The target is a toxin from Bifidobacterium, possibly a single domain of it.

Target sequence: MIECEESAYKHWLTQPQIDYVFQHPVAVFEVQSRRPGDRVMAVLGYPDEFRERPVELLVSQRSRKVFHAMDCREEWLYKFND

Starting nanobody, numbered sequentially along its chain: QLQLQESGPGLVKPSETLSLTCTVSGGSTSSRSARLGWIRQPPGKGLEWIGHILFSLFPQYNPSLENRVTISVDTSKNQFSLKLSSVTAADTAVYYCARGEFDRSRGSYRDYRGQGTLVTVSS

Predicted starting complex, target first:
Amino acid sequence: MIECEESAYKHWLTQPQIDYVFQHPVAVFEVQSRRPGDRVMAVLGYPDEFRERPVELLVSQRSRKVFHAMDCREEWLYKFND
Amino acid sequence: QLQLQESGPGLVKPSETLSLTCTVSGGSTSSRSARLGWIRQPPGKGLEWIGHILFSLFPQYNPSLENRVTISVDTSKNQFSLKLSSVTAADTAVYYCARGEFDRSRGSYRDYRGQGTLVTVSS
């Protein structure tokens, strides 16, 4: 079970869905962090086996917590399809 | 195409550390989207999950082993490894390395496993 900040849950993803993305990532890459000394990783994937909903998680590498979970940004959607 | 090859000593003395390496060919361990891990099968028993590492950052280990196990990645050698400390005869098994990843060309997740290597813990 991946640790999440409360803000990651509030709006539209459950813990099992976040865990599923972590177990089946489509793409993982570093994104710009506005906090000194912290590196932020984007984890893109689907929250279940039906693969209907591309999702973007943001993860602090310092705390190892997911702090953001939402529908994937349009600029990254190309990473799901070829 | 993508292949996994286990390597390491086949015989380890009790109380010592079992150390295995998985060499990846036809793919890269620097890809952060690949799940890299280890499973084992003791003689006459079923498969047992040892653990995996996600994104080179999030190790997850079998709770029964977590105090003795470390999984790490060496991207410069395109390898990942297992260390299992303080071994006993109960750790005798065939050990397999494993990799899971999303295949964009197929639109589906794929799992790969090596052929396995027997490690015997014996005096």

Every structure and change in binding described here is computed, not measured.

Up, down or flat: binding after R32S, L57F and S105Y in the starting nanobody?

Prediction: Down. The mutations fall in CDR1, CDR2 and CDR3, respectively. Neither design can be placed reliably on the target, so contacts cannot explain the drop. The starting nanobody remains the reference, the best design so far, on which each mutant is built and against which it is judged.

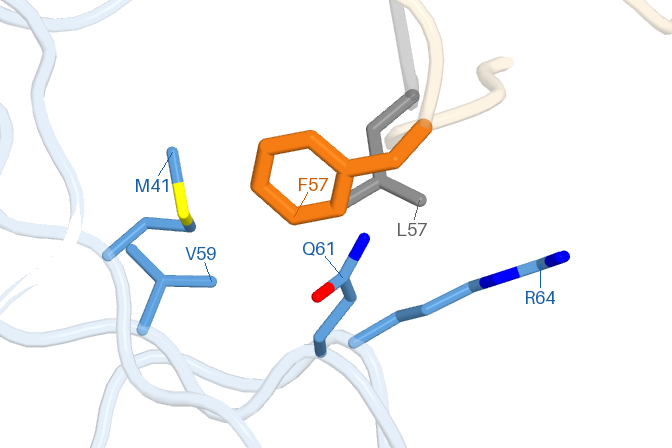
L57F near target Met41, Val59, Gln61 and Arg64, with the old side chain gray, the new one orange and target residues blue. Throughout, dashed lines are the polar contacts of just the one model drawn; the discussion ignores those that don't recur across predictions.

Is the mutant with P59D, F102Y and D111Y a stronger binder?

Prediction: No, it is weaker. CDR2 gains an acid, while CDR3 loses one and gains two tyrosines. The binding mode is still uncertain and offers no explanation.

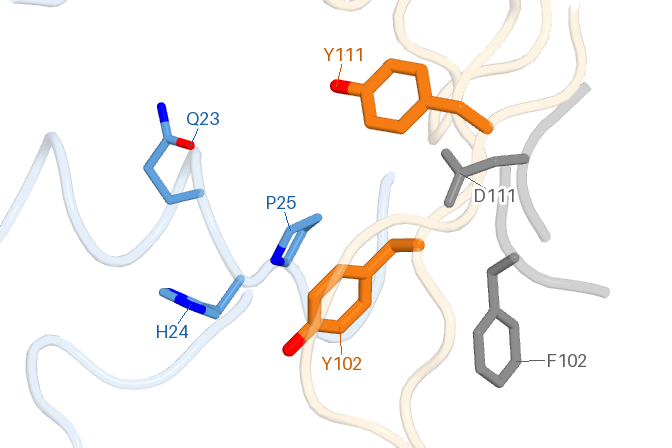
F102Y and D111Y near target Gln23, His24 and Pro25, with the reference laid onto the mutant's pose.

If the binder carried R104I, would its binding get stronger?

Prediction: No, it would weaken. A positive CDR3 side chain becomes hydrophobic, but without a trustworthy model of either complex, no lost contact can be named.

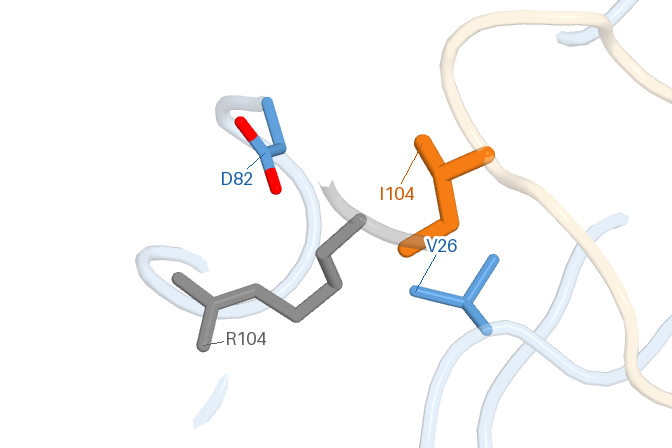
R104I near target Val26 and Asp82, with the reference laid onto the mutant's pose.

Which tag fits the mutant with R32S and F102Y: better, worse or tie?

Prediction: Better. The nanobody now takes a credible position on the target. In CDR1, Ser32 rests against target Val28. In CDR3, Tyr102 touches target Val26 and Phe80 and hydrogen-bonds to the Phe80 backbone. Serine may fit where arginine is too bulky, and tyrosine offers a hydroxyl that phenylalanine lacks, though neither mutation is tested alone. This mutant becomes the reference.

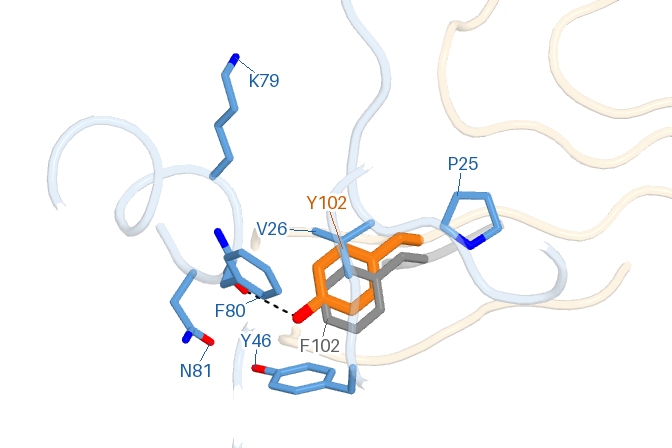
F102Y among target Val26, Tyr46 and Phe80.

How would you summarise the binding consequence of F55S with Y102I?

Prediction: Greatly reduced binding. In the reference, Phe55 of CDR2 lies against target Phe22, Pro25, Val28, Met41 and Val43. Serine offers that hydrophobic patch little, and isoleucine cannot reproduce the Tyr102 side chain's bond to target Phe80. Either loss could be why the mutant no longer docks convincingly.

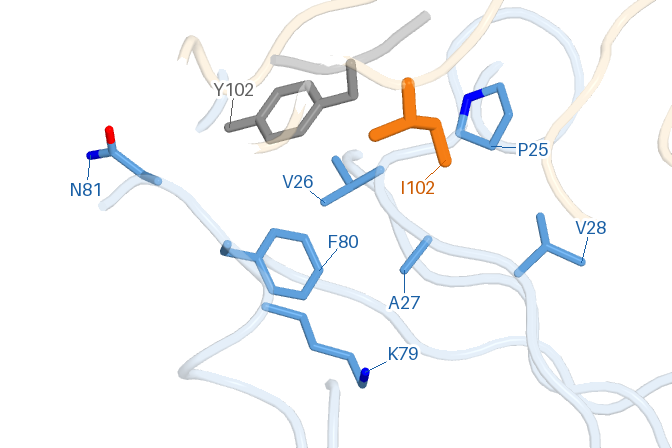
Y102I beside target Pro25, Val26 and Phe80.

What consequence do F55G, G107Q and Y109H have for binding?

Prediction: Binding becomes stronger. Gly55 only grazes target Val28, but nearby binder Leu57 leaves target Gln61 for Val28 and Phe29, and the binder's Pro59 backbone gains a hydrogen bond to target Arg64. Glycine may let CDR2 settle differently.

In CDR3, Gln107 keeps the backbone bond to target Arg51 and adds contact with Asn81. His109 gives up tyrosine's contact with Arg51 but bonds to the target backbone at Pro25 as well as His24. Binder Arg104 loses a backbone bond to target Asp82. The credit cannot be divided, and all three mutations enter the reference.

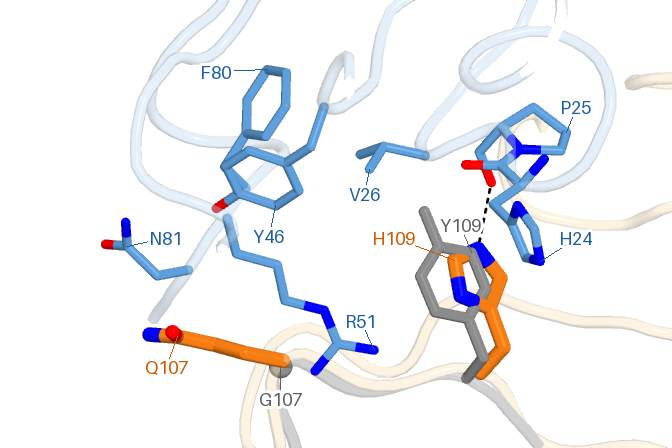
Y109H and G107Q with target His24, Pro25, Arg51 and Asn81.

Up, down or flat: binding after L57F and S105Y?

Prediction: Down. Phe57 keeps target Met41 but trades leucine's hydrophobic partners, Val28 and Phe29, for the polar Glu30, Arg39 and Gln61. Tyr105 leans on target Asp82, which serine only brushes, while binder Arg104 loses its salt bridge to Asp82 and bonds to the target's Tyr78 backbone. Either exchange could be costly, and neither mutation is kept.

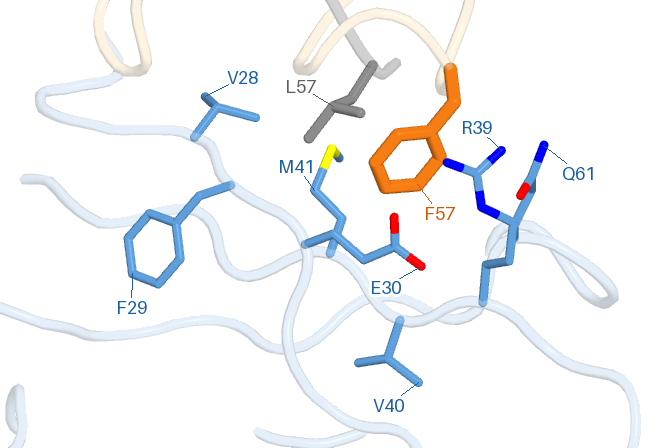
L57F among target Val28, Phe29, Glu30, Arg39, Met41 and Gln61.

Is the R104Q mutant a stronger binder?

Prediction: No, it is weaker. Arg104 lies along target Lys79, Asn81 and Asp82 and forms a salt bridge with the last. Glutamine still touches Lys79 and Asn81 and adds a hydrogen bond to the target's Tyr78 backbone, but loses Asp82. The neutral bond apparently does not repay the lost charge pair.

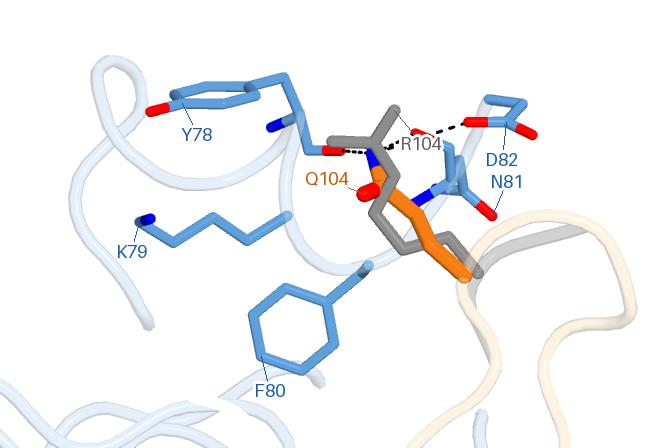
R104Q beside target Tyr78, Lys79, Asn81 and Asp82.

If the binder carried L57K and R104K, would its binding get stronger?

Prediction: No, it would stay about the same. Lys104 preserves the salt bridge to target Asp82 and adds a bond to the Tyr78 backbone. Lys57 keeps target Met41 but loses Val28 and Phe29. Lysine seems a workable substitute at 104, although a gain there could mask a loss at 57. The reference is unchanged.

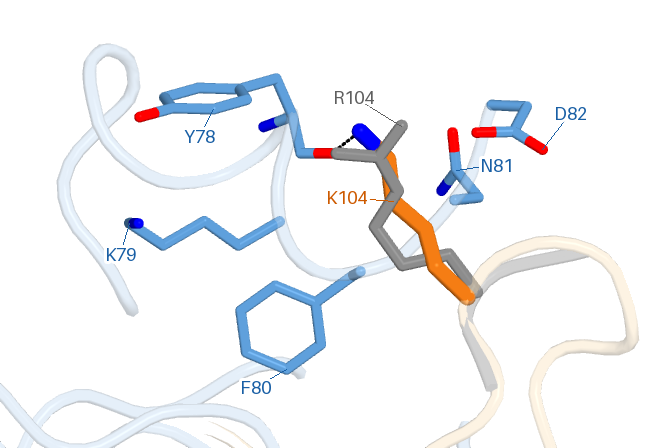
R104K beside target Tyr78, Lys79, Asn81 and Asp82.

Which tag fits the mutant with S33R and R104D: better, worse or tie?

Prediction: Worse, by a wide margin. The mutant has no dependable placement, so any explanation rests on the reference. Aspartate at 104 would face the like charge of target Asp82. In CDR1, arginine might crowd target Val26 and Ala27, which Ser33 only skims. Either or both could be responsible.

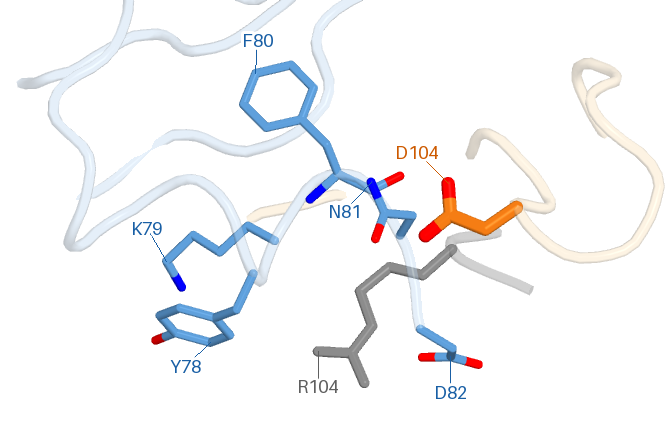
R104D near target Lys79 and Asp82, with the mutant laid onto the reference's pose.

How would you summarise the binding consequence of R104Y?

Prediction: Sharply reduced binding. This mutation alone leaves the binding mode unresolved. Tyrosine cannot form the salt bridge to target Asp82, but neither can glutamine, which costs less. The broad, rigid ring may also fit poorly where a flexible chain lies.

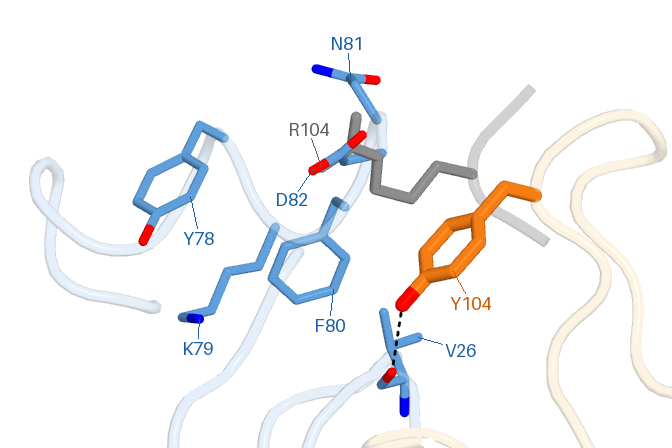
R104Y with target Val26 and the stretch from Tyr78 to Asp82.

What consequence do S32L and Y102F have for binding?

Prediction: Binding becomes much weaker. In the reference, Ser32 makes a backbone-to-backbone hydrogen bond with target Val28, a close approach that leucine might obstruct. Phe102 lacks the hydroxyl for bonding to the target's Phe80 backbone. The mutant's position is too uncertain to confirm either idea.

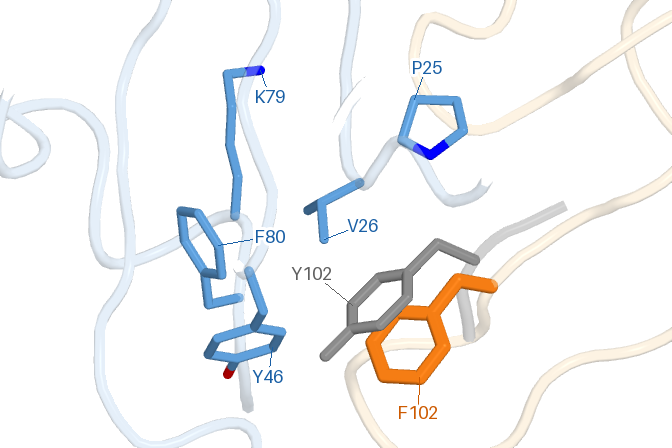
Y102F near target Val26, Tyr46 and Phe80, with the mutant laid onto the reference's pose.

Up, down or flat: binding after S32R, S33G and Y102N?

Prediction: Far down. No reliable complex emerges. Arginine restores bulk beside target Val28, glycine may loosen CDR1, and asparagine is probably too short to replace tyrosine against target Val26 and Phe80. Their separate effects are unknown.

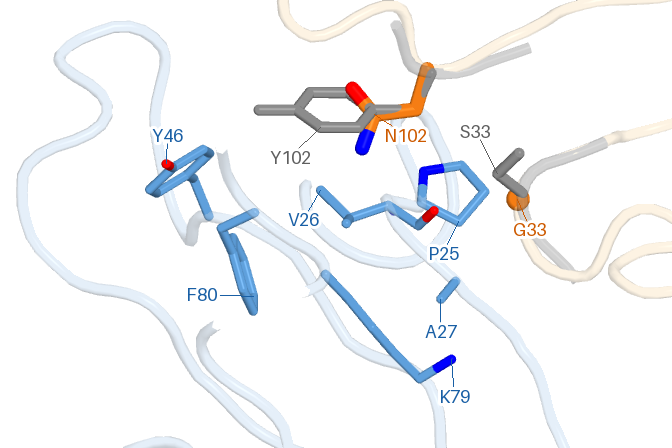
Y102N and S33G near target Val26, Ala27 and Phe80, with the mutant laid onto the reference's pose.

Is the mutant with S32L, F58E and H109F a stronger binder?

Prediction: No, it is far weaker. The nanobody shifts on the target. Phe58 of CDR2 nestles against target Phe22, Met41, Val59 and Arg64, whereas Glu58 lands by Met1 and Ile2, near the like charge of Glu3. Leu32 loses the bond to target Val28 and meets Arg39 and Gln61. Phe109 touches target Pro25 but cannot make histidine's hydrogen bonds.

Binder Leu57 and Pro59 lose contacts too, and new ones at His52 and Leu54 apparently do not compensate. No single mutation can be blamed.

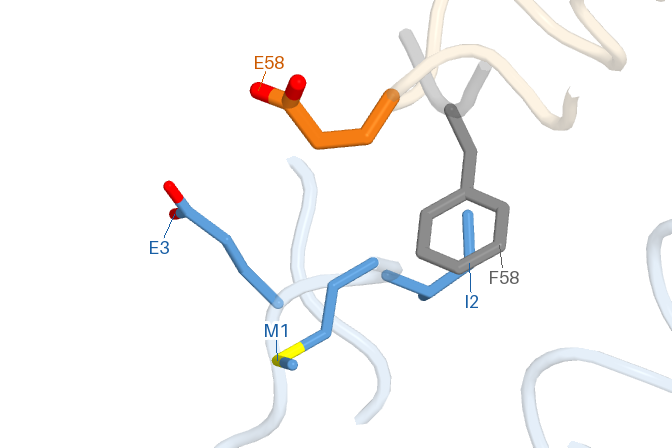
F58E near target Met1, Ile2 and Glu3, with the reference laid onto the mutant's pose.

If the current reference carried R104I, would its binding get stronger?

Prediction: No, it would weaken. Isoleucine touches the target from Lys79 through Asp82, and binder Leu57 and Gln107 gain hydrogen bonds to target Gln61 and Asn81. The salt bridge is gone, however, again suggesting that charge matters more here than added packing.

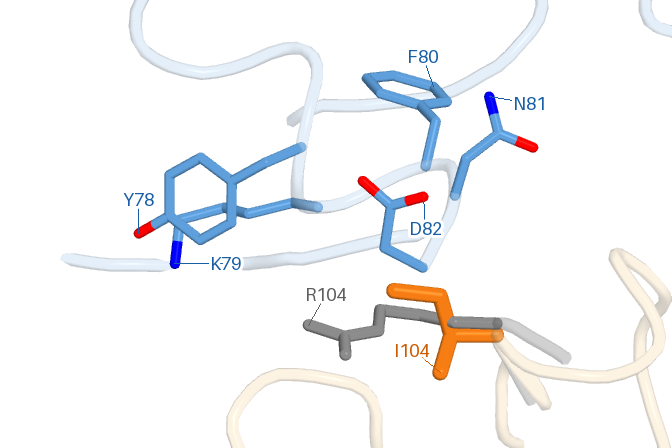
R104I beside target Lys79, Phe80, Asn81 and Asp82.

Which tag fits the P59D mutant: better, worse or tie?

Prediction: Better. Asp59 keeps proline's backbone hydrogen bond to target Arg64 and adds a salt bridge to the same residue, the likely source of the gain. The earlier mutant containing P59D has a different background and two other mutations, which shows how a useful change can go unnoticed. P59D joins the reference.

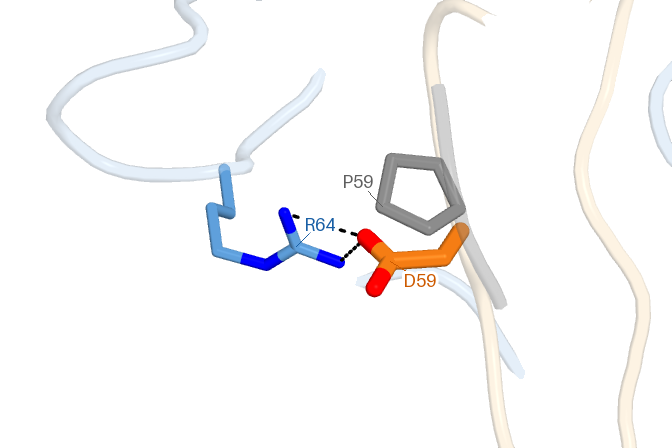
P59D beside target Arg64.

How would you summarise the binding consequence of D59T with Q60K?

Prediction: Greatly reduced binding. Thr59 retains the backbone bond to target Arg64 but not the salt bridge. Next door in CDR2, Gln60 contacts target Phe22, whereas Lys60 contacts Ile2. Binder Arg35 also loses its packing against target Gln23 and Pro25, as does Tyr102 against target Tyr46. The lost charge pair probably contributes, but its share is unclear. Neither mutation is kept.

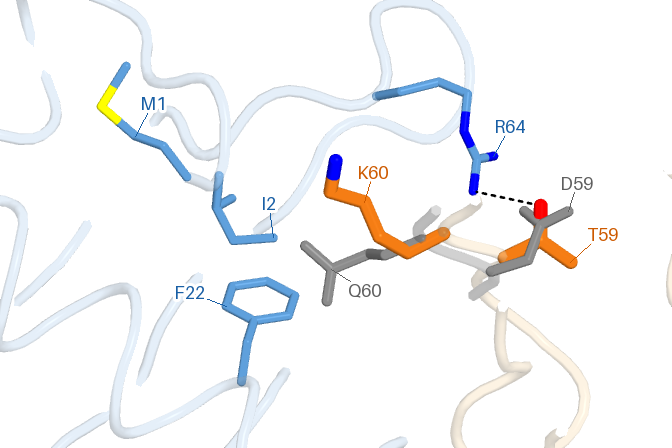
Q60K and D59T with target Met1, Ile2, Phe22 and Arg64.

The best design overall carries R32S, F55G, P59D, F102Y, G107Q and Y109H. It is predicted to bind far better than the starting nanobody, and its interface is modelled with moderate confidence.

Final sequence: QLQLQESGPGLVKPSETLSLTCTVSGGSTSSSSARLGWIRQPPGKGLEWIGHILGSLFDQYNPSLENRVTISVDTSKNQFSLKLSSVTAADTAVYYCARGEYDRSRQSHRDYRGQGTLVTVSS

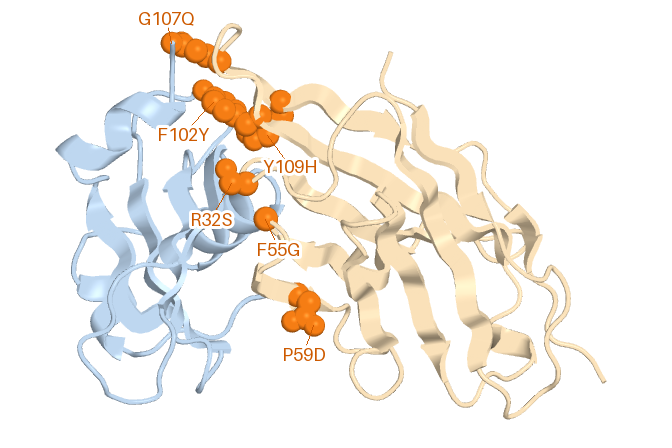
The whole final complex, with the target pale blue, the binder pale orange and side chains that differ from the start as orange spheres.

The predictions favor a binder that complements two charges on this target. Position 59 does best with aspartate facing target Arg64. Position 104 calls for a flexible positive side chain facing target Asp82, either arginine or probably lysine. Single mutations support both charge pairs.

The other preferences rest on modelled contacts and combined mutations, so they are less certain. They point to a small residue at 32 beside target Val28, tyrosine at 102 to reach the target's Phe80 backbone, and histidine at 109 for the target backbone at His24 and Pro25. Hydrophobic binder residues Leu54, Leu57 and Phe58 cover the target patch of Phe22, Val28, Phe29 and Met41, while position 55 can be as small as glycine. Binder Arg35, Gln60 and Gln107 add contacts with target Gln23, Phe22 and Asn81, respectively.

The predictions disfavor neutral or acidic residues at 104. More tentatively, they argue against bulk at 32, replacing Tyr102, an acid at 58, and giving up Asp59 while placing lysine at 60.